Interviewer: The target is a bacterial YkgJ family cysteine cluster protein.

Target sequence: MTTPKTNTPKRLQFPGDERRNPWLPLLLEAYYWGDKGVYEGIKRRLKRGEKLACKKGCSSCCHTHSTIPVYPLEVVGIYWFADQKIHGEIRKKLSAKLLSHTSKGPCPFLIDGACSIHPMRPLACRHFNVFNKPCAEGEDPFFTRRRDVLTPIESYKEKALMKMLPFHGIKDKKIAKDTVRSGIINQQVKNLLEIDWKNLGIRLSLSVKLK

Starting minibinder sequence: NELTSEEQEELVRRFVRRMRSLGEEEARELFRRVARALGLDPEAFPGSTLEQLEMYIELLVLNFQSHAHRLKRFLD

Modelled complex:
């Protein structure tokens, strides 16, 4: 289910899973802060008379972007979500796409015109929003009209990144803030399209006989 | 000093062989030591099965140079 970007964001919940997997609430909090930053940024642009061009069901960026930065905890979250929450025909299609994926787009998680991992999509995907004119076929507005692309609100981006740091053993708030502000956390970034998804693809194909 | 994909795969194979050579509690203790070595919180995973723990380490080591280097130091 897609939450409209002009509505107040909600913190996604998986209560049993969060109790079993203490890394999961870290990621869900990070996404909540990221979504709040997106909401506030959109609200400010709308007040200035701009119009949000991104709409529910649009997959243009899933087709055109050559780089989707992800942090290690985000990769764990994608793996967990795909393995535990994607079932049936979508699971079969996703498995096949992950097994055949190369570093060339579109994103391997784009299934039947929609992001199959939408609840757990990366911060980068959550933040990418375009104003004024819809994306043309094949267009990446980040390069063609940068001023129409949402600029991060740094305090929200900082908080989102800080929420992931306990996964890396960094639990002190002051140290976490310094770690984010120094930029060293960015050394942990990988392009989602260049991740080797074959083992996830295999895991998804084994659903009937394996738990 | 970037590790090749083949080197990363060999590190994962060494880790998995060592995990599977142990009983469950010993394997979980090995995982906790490896998680600490990789700079991860070992207490972030208590509900995971051993198979899931192996897959998380594999995913991180195959795709992130910092984790791969740290696993190499641990195994060496």
């Amino acid at each position: 289910m897609t939450t409209p970007k002009t509505n107040t964001p909600k913190r996604l919940q998986f209560p049993g899973d969060e109790r079993r997997n203490p890394w999961l609430p870290l990621l869900l909090e990070a996404y909540y802060w990221g979504d709040k930053g997106v909401y506030e940024g959109i609200k400010r642009r709308l007040k200035r008379g701009e119009k949000l061009a991104c709409k529910k069901g649009c997959s243009s960026c899933c087709h055109t972007h050559s780089t989707i930065p992800v942090y290690p905890l985000e990769v764990v979250g994608i793996y967990w979500f795909a393995d535990q929450k994607i079932h049936g025909e979508i699971r079969k299609k996703l498995s096949a796409k992950l097994l055949s994926h190369t570093s060339k787009g579109p994103c391997p998680f784009l299934i039947d015109g929609a992001c199959s991992i939408h609840p757990m999509r990366p911060l980068a995907c959550r933040h990418f929003n375009v104003f004024n004119k819809p994306c043309a076929e094949g267009e990446d507005p980040f390069f063609t009209r940068r001023r129409d692309v949402l600029t991060p609100i740094e305090s929200y981006k900082e908080k989102a990144l800080m929420k992931m740091l306990p996964f890396h053993g960094i639990k002190d708030k002051k140290i976490a803030k310094d770690t984010v502000r120094s930029g060293i956390i960015n050394q942990q970034v990988k392009n989602l399209l260049e991740i080797d998804w074959k083992n996830l693809g295999i895991r998804l194909s084994l659903s009937v006989k394996l738990k | 000093n970037e590790l090749t994909s083949e080197e990363q795969e060999e590190l994962v194979r060494r880790f998995v062989r060592r995990m599977r050579s142990l009983g469950e509690e010993e394997a979980r203790e090995l995982f906790r030591r490896v998680a600490r070595a990789l700079g991860l919180d070992p207490e972030a995973f208590p509900g995971s099965t051993l198979e899931q723990l192996e897959m998380y380490i594999e995913l991180l080591v195959l795709n992130f140079q910092s984790h791969a280097h740290r696993l190499k130091r641990f195994l060496d």

Designer: Every structure here, and every gain, loss or tie in binding, is computed rather than measured.

Interviewer: Is the P46E variant a stronger binder?

Designer: Yes, it is predicted to be far stronger, and it becomes the template for the next substitution. The binder's loop proline rests against target P22, whereas glutamate only grazes R20, N21 and P22. Binder E43 gains a salt bridge to target K171, while F45 loses its packing on target W23 and G47 its backbone hydrogen bond to R20. These contacts hardly explain so large a gain; perhaps removing the rigid proline lets the loop settle better.

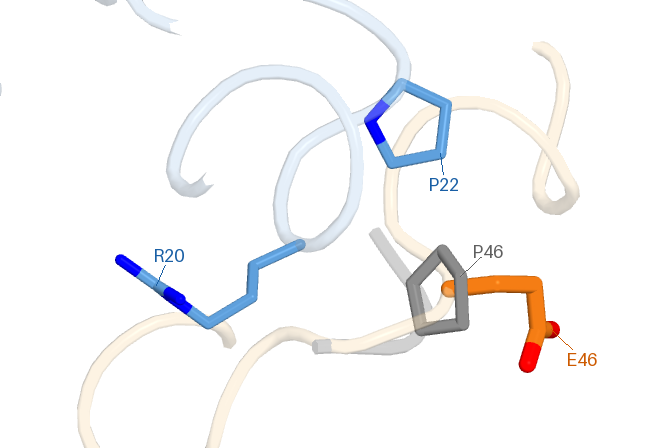
P46E beside target R20 and P22, with the old side chain gray, the new one orange and target residues blue. Only one of the repeated predictions is pictured each time, with dashes for its possible hydrogen bonds; the description keeps to bonds found in a majority of the models.

Interviewer: Compared with the template, does H67F improve binding?

Designer: Yes, predicted binding improves greatly, and this candidate is the new template. In the binder's fourth helix, histidine only brushes target P72, but phenylalanine packs against it. A nonpolar aromatic face probably suits the proline ring better than the more polar histidine does.

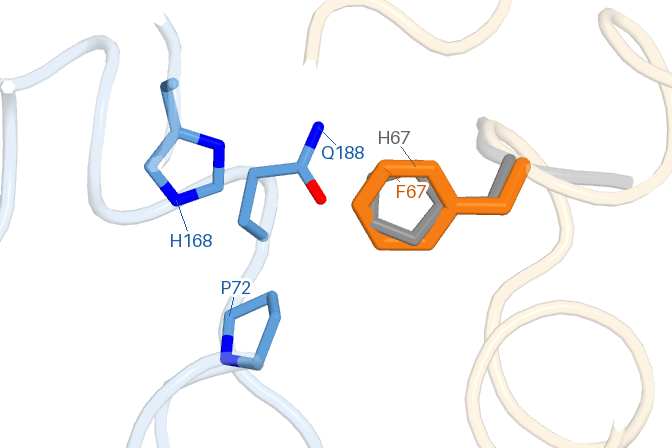
H67F with target P72, H168 and Q188.

Interviewer: Is the binder worse after F45V?

Designer: Yes, it is predicted to bind worse, so F45 stays. Both side chains reach from the binder's loop to target F167, but the smaller valine presumably covers that ring less fully. Binder A44 and F64 gain packing on target F167 and I195 respectively, while binder E58 stops packing against N199.

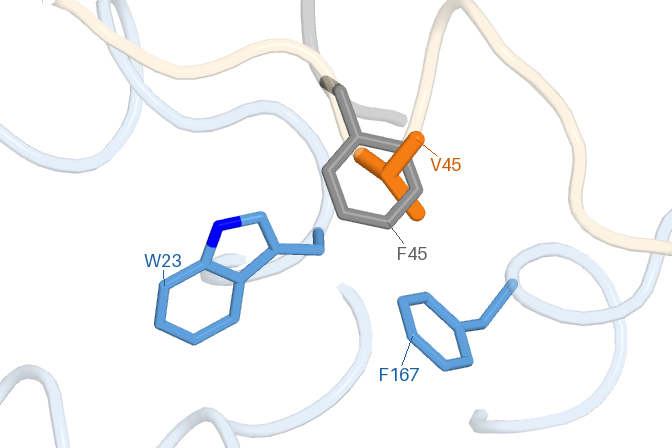
F45V with target W23 and F167.

Interviewer: Does A44S make a stronger binder?

Designer: No, it is expected to bind about as well, and the template keeps alanine. Either loop residue lies against target W23 and shares a backbone hydrogen bond with it, which needs no particular side chain. Serine adds contact with target F167, to no evident benefit.

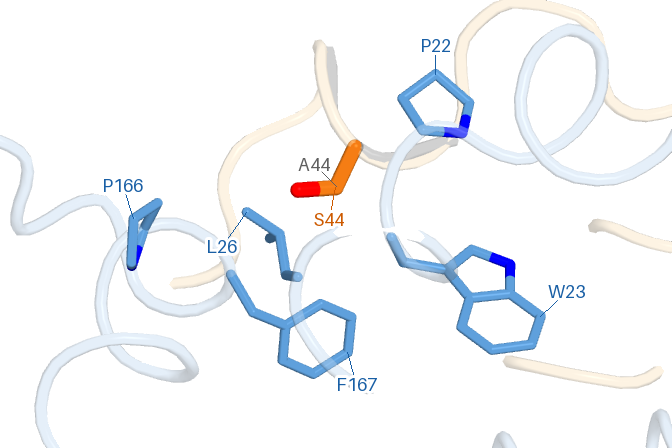
A44S with target P22, W23, L26, P166 and F167.

Interviewer: Does the E43A version improve on the template?

Designer: No, computed binding is on a par, so E43 remains. Alanine gives up the loop's salt bridge from this position to target K171 and merely skims P22, while binder Y56 loses packing on target W23. That bridge appears dispensable.

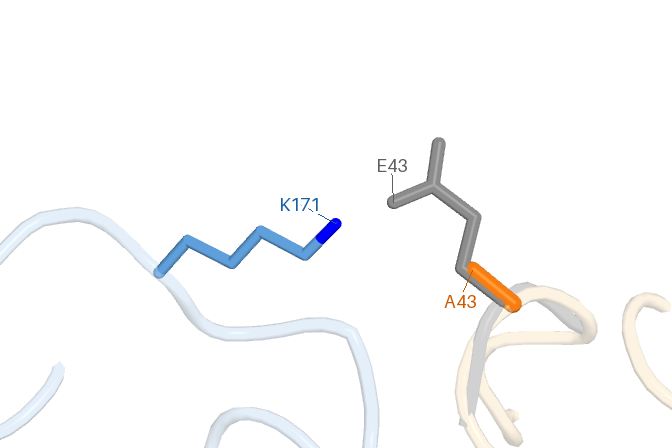
E43A with target K171.

Interviewer: Does F45E leave the binder worse than the template?

Designer: Yes, far worse in the prediction, and it is dropped. Glutamate loses target F167 and finds no lasting partner. Neighboring binder A44 loses both its backbone bond and its packing with target W23, and new contacts from binder S48, Y56 and L60 do not compensate. Taken with valine, this suggests that the loop needs a large hydrophobic anchor here.

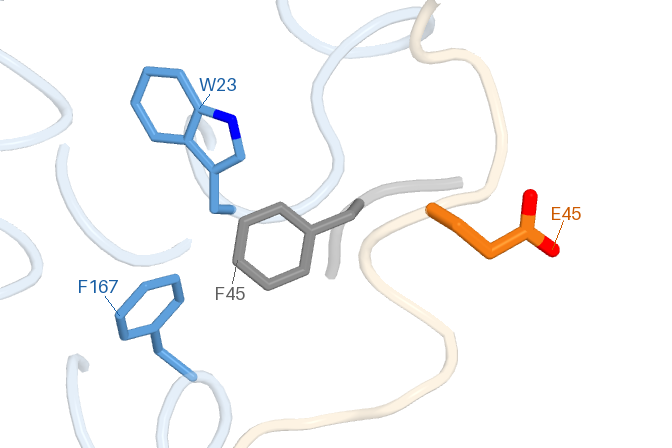
F45E with target W23 and F167.

Interviewer: Is the L59A candidate stronger?

Designer: Yes, it is modelled as stronger and becomes the template. In the binder's third helix, leucine contacts target V75 and Y79, while alanine sits against V76 and Y79. Elsewhere, binder E9 gains a salt bridge to target K198, L40 meets target H168, and S48 bonds to the backbone of target R20. Binder E51 loses its bridge to target R203, and E58 its contacts with N199. The smaller side chain may let the helix reseat on this hydrophobic surface.

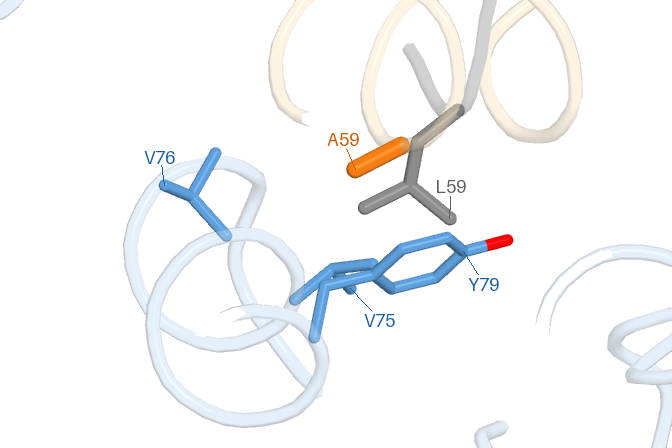
L59A with target V75, V76 and Y79.

Interviewer: Against that template, does N63P improve binding?

Designer: No, predicted binding is level, and N63 stays. This third-helix asparagine only lightly touches the target around Y79 and I195. Proline packs against I195, and binder A44 and A59 gain contacts, but binder L60 loses target P72. Proline's tendency to strain helices may offset any gain.

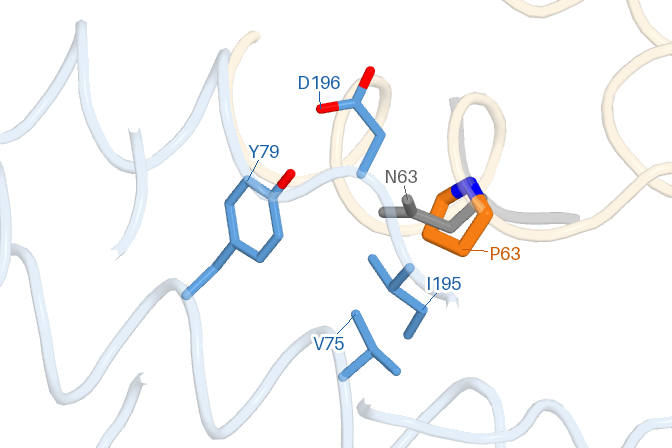
N63P with target V75, Y79, I195 and D196.

Interviewer: Is binding worse after G39Y?

Designer: No, it is computed to be about the same, and glycine is retained. The binder's loop glycine grazes target H168 and G169. Tyrosine still only grazes H168, so its ring apparently finds nothing to settle on.

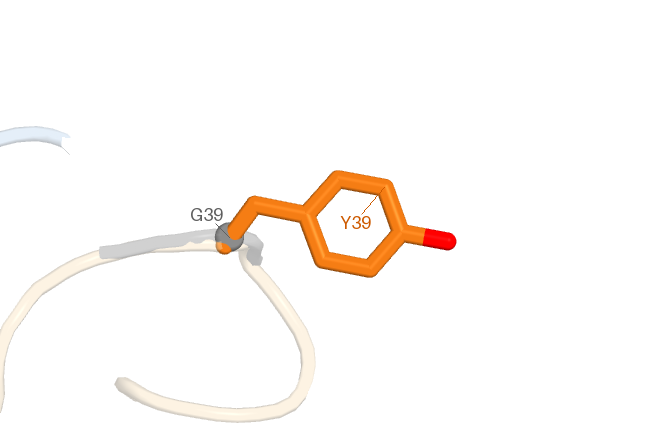
G39Y, with no target residue near enough to draw.

Interviewer: Is the L62F variant a stronger binder?

Designer: No, it is predicted to bind about as well, so L62 stays. Both third-helix side chains lean on target N199, a polar partner that may offer little to a larger ring. Binder N63 gains a hydrogen bond to target Y79, without apparent benefit.

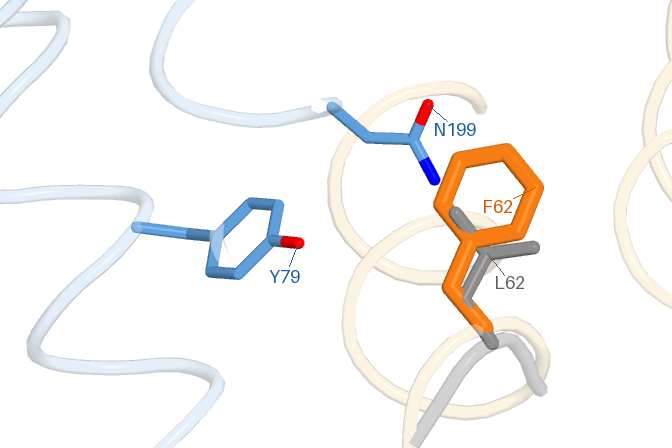
L62F with target Y79 and N199.

Interviewer: Does D76Q improve binding over the template?

Designer: No, modelled binding is on a par, and it is not adopted. The binder's last residue makes no persistent target contact in either form, which probably explains why its charge matters little.

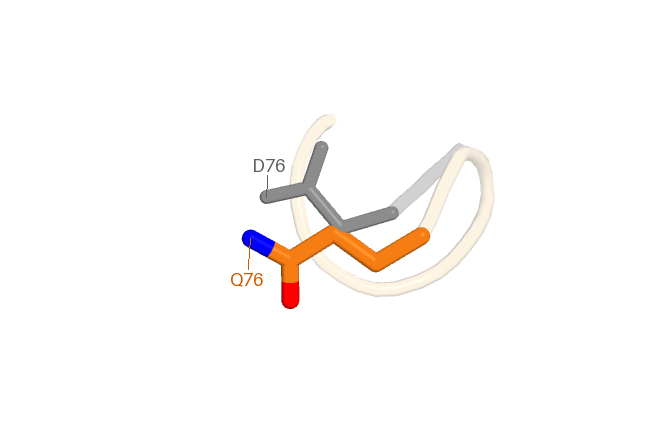
D76Q, with no target residue near enough to draw.

Interviewer: Is the binder worse with E58L?

Designer: No, it is expected to bind about the same, and E58 stays. This third-helix position trades a salt bridge with target R203 for packing on N199. Binder M55 also loses contact with target W80, and Y56 its hydrogen bond to W23. The changes may roughly cancel.

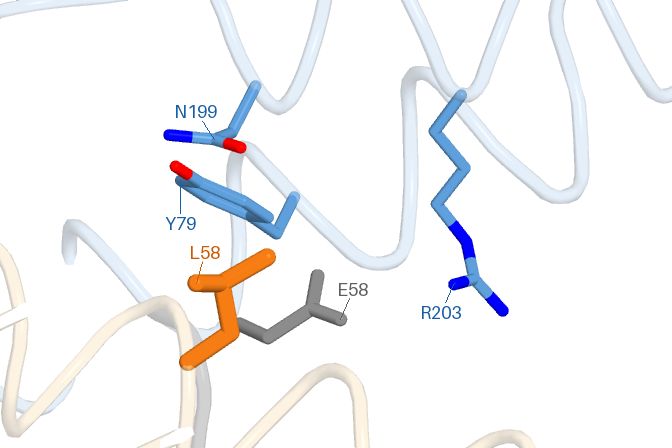
E58L with target Y79, N199 and R203.

Interviewer: Does L40W give a stronger binder?

Designer: No, predicted strength is similar, so leucine remains. From the binder's loop it reaches target F167 and H168, whereas tryptophan keeps only F167. Binder A44 gains contact with F167 as F45 loses target W23, so the added bulk seems only to redistribute the packing.

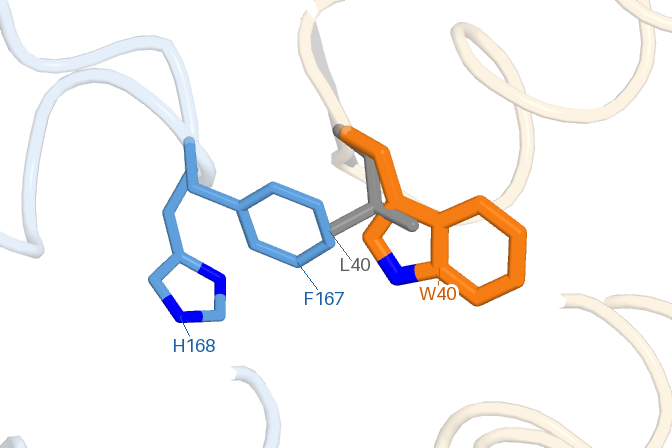
L40W with target F167 and H168.

Interviewer: Compared with the template, is binding improved by E46V?

Designer: No, it is computed to be on a par, and E46 is kept. Both loop residues just brush target R19, R20 and P22, though some contacts shift elsewhere. Since valine serves about as well, the earlier gain probably owes more to removing proline than to adding charge.

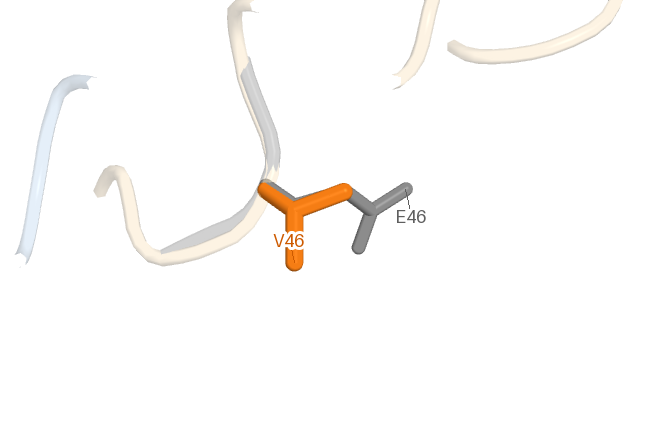
E46V, with no target residue near enough to draw.

Interviewer: Does G39E make binding worse?

Designer: No, the prediction is about the same, and the template is unchanged. Glycine skims target H168 and G169, and glutamate only H168. Like tyrosine, it seems to sit too far out to matter.

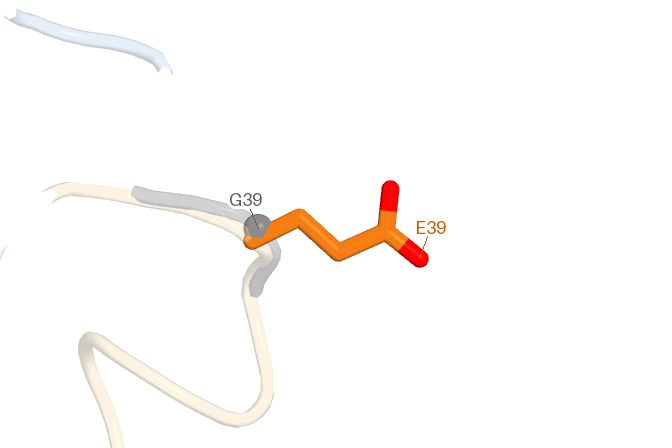
G39E, with no target residue near enough to draw.

Interviewer: Is the Q52N candidate stronger?

Designer: No, it is modelled to bind about as well, so Q52 stays. In the binder's third helix, glutamine lightly touches target N21, W80 and Q84, while the shorter asparagine hydrogen bonds to Q84. Binder E9 loses its bridge to target K198, possibly offsetting that.

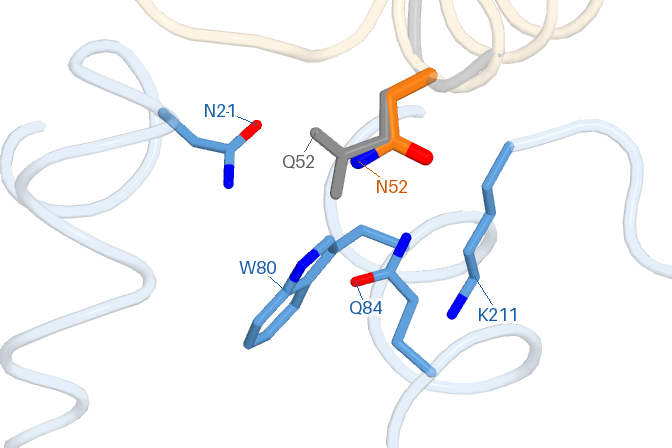
Q52N with target N21, W80, Q84 and K211.

Interviewer: Is the binder worse than the template after Y56V?

Designer: No, it is predicted to bind about the same, and Y56 remains. This third-helix tyrosine hydrogen bonds to target N21 and W23 and lies against W23 and V76. Valine keeps only V76, and binder L40, M55 and L60 also lose contacts, though N63 gains a bond to target Y79. The contacts do not explain this tolerance.

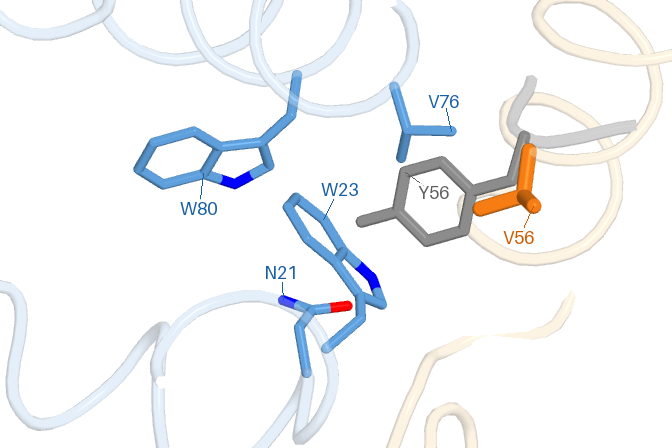
Y56V with target N21, W23, V76 and W80.

Interviewer: Which design is best overall?

Designer: The one carrying P46E, H67F and L59A. It is predicted to bind far better than the start, with a confidently modelled interface.

Its sequence: NELTSEEQEELVRRFVRRMRSLGEEEARELFRRVARALGLDPEAFEGSTLEQLEMYIEALVLNFQSFAHRLKRFLD

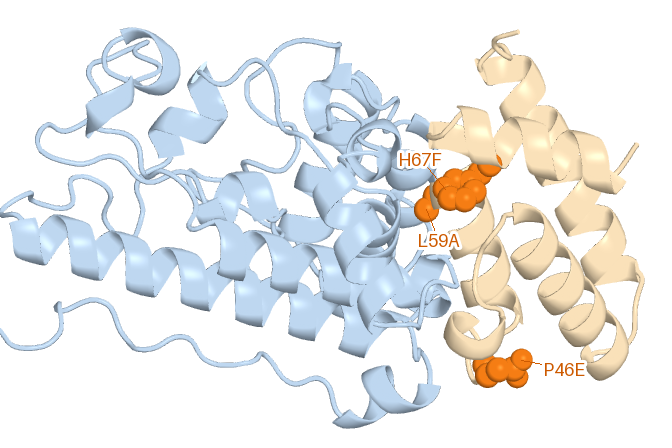
The final complex, with the target pale blue, the binder pale orange and side chains that differ from the start as orange spheres.

Interviewer: What does this target want from a binder?

Designer: The predictions favor well-fitted hydrophobic contact in two areas. Target W23 and F167 take the binder's loop, with a large aromatic side chain at 45 and backbone hydrogen bonds from D41 and A44. The surface around target P72, V75, V76 and Y79 takes a small residue at binder position 59 and phenylalanine at 67, alongside L60 and F64, whose alternatives are untested.

They disfavor proline at binder position 46, leucine at 59, histidine at 67, and valine or especially glutamate at 45. Extra bulk at 39, 40 or 62 brings no predicted gain, and the salt bridges from 43 and 58 each appear optional.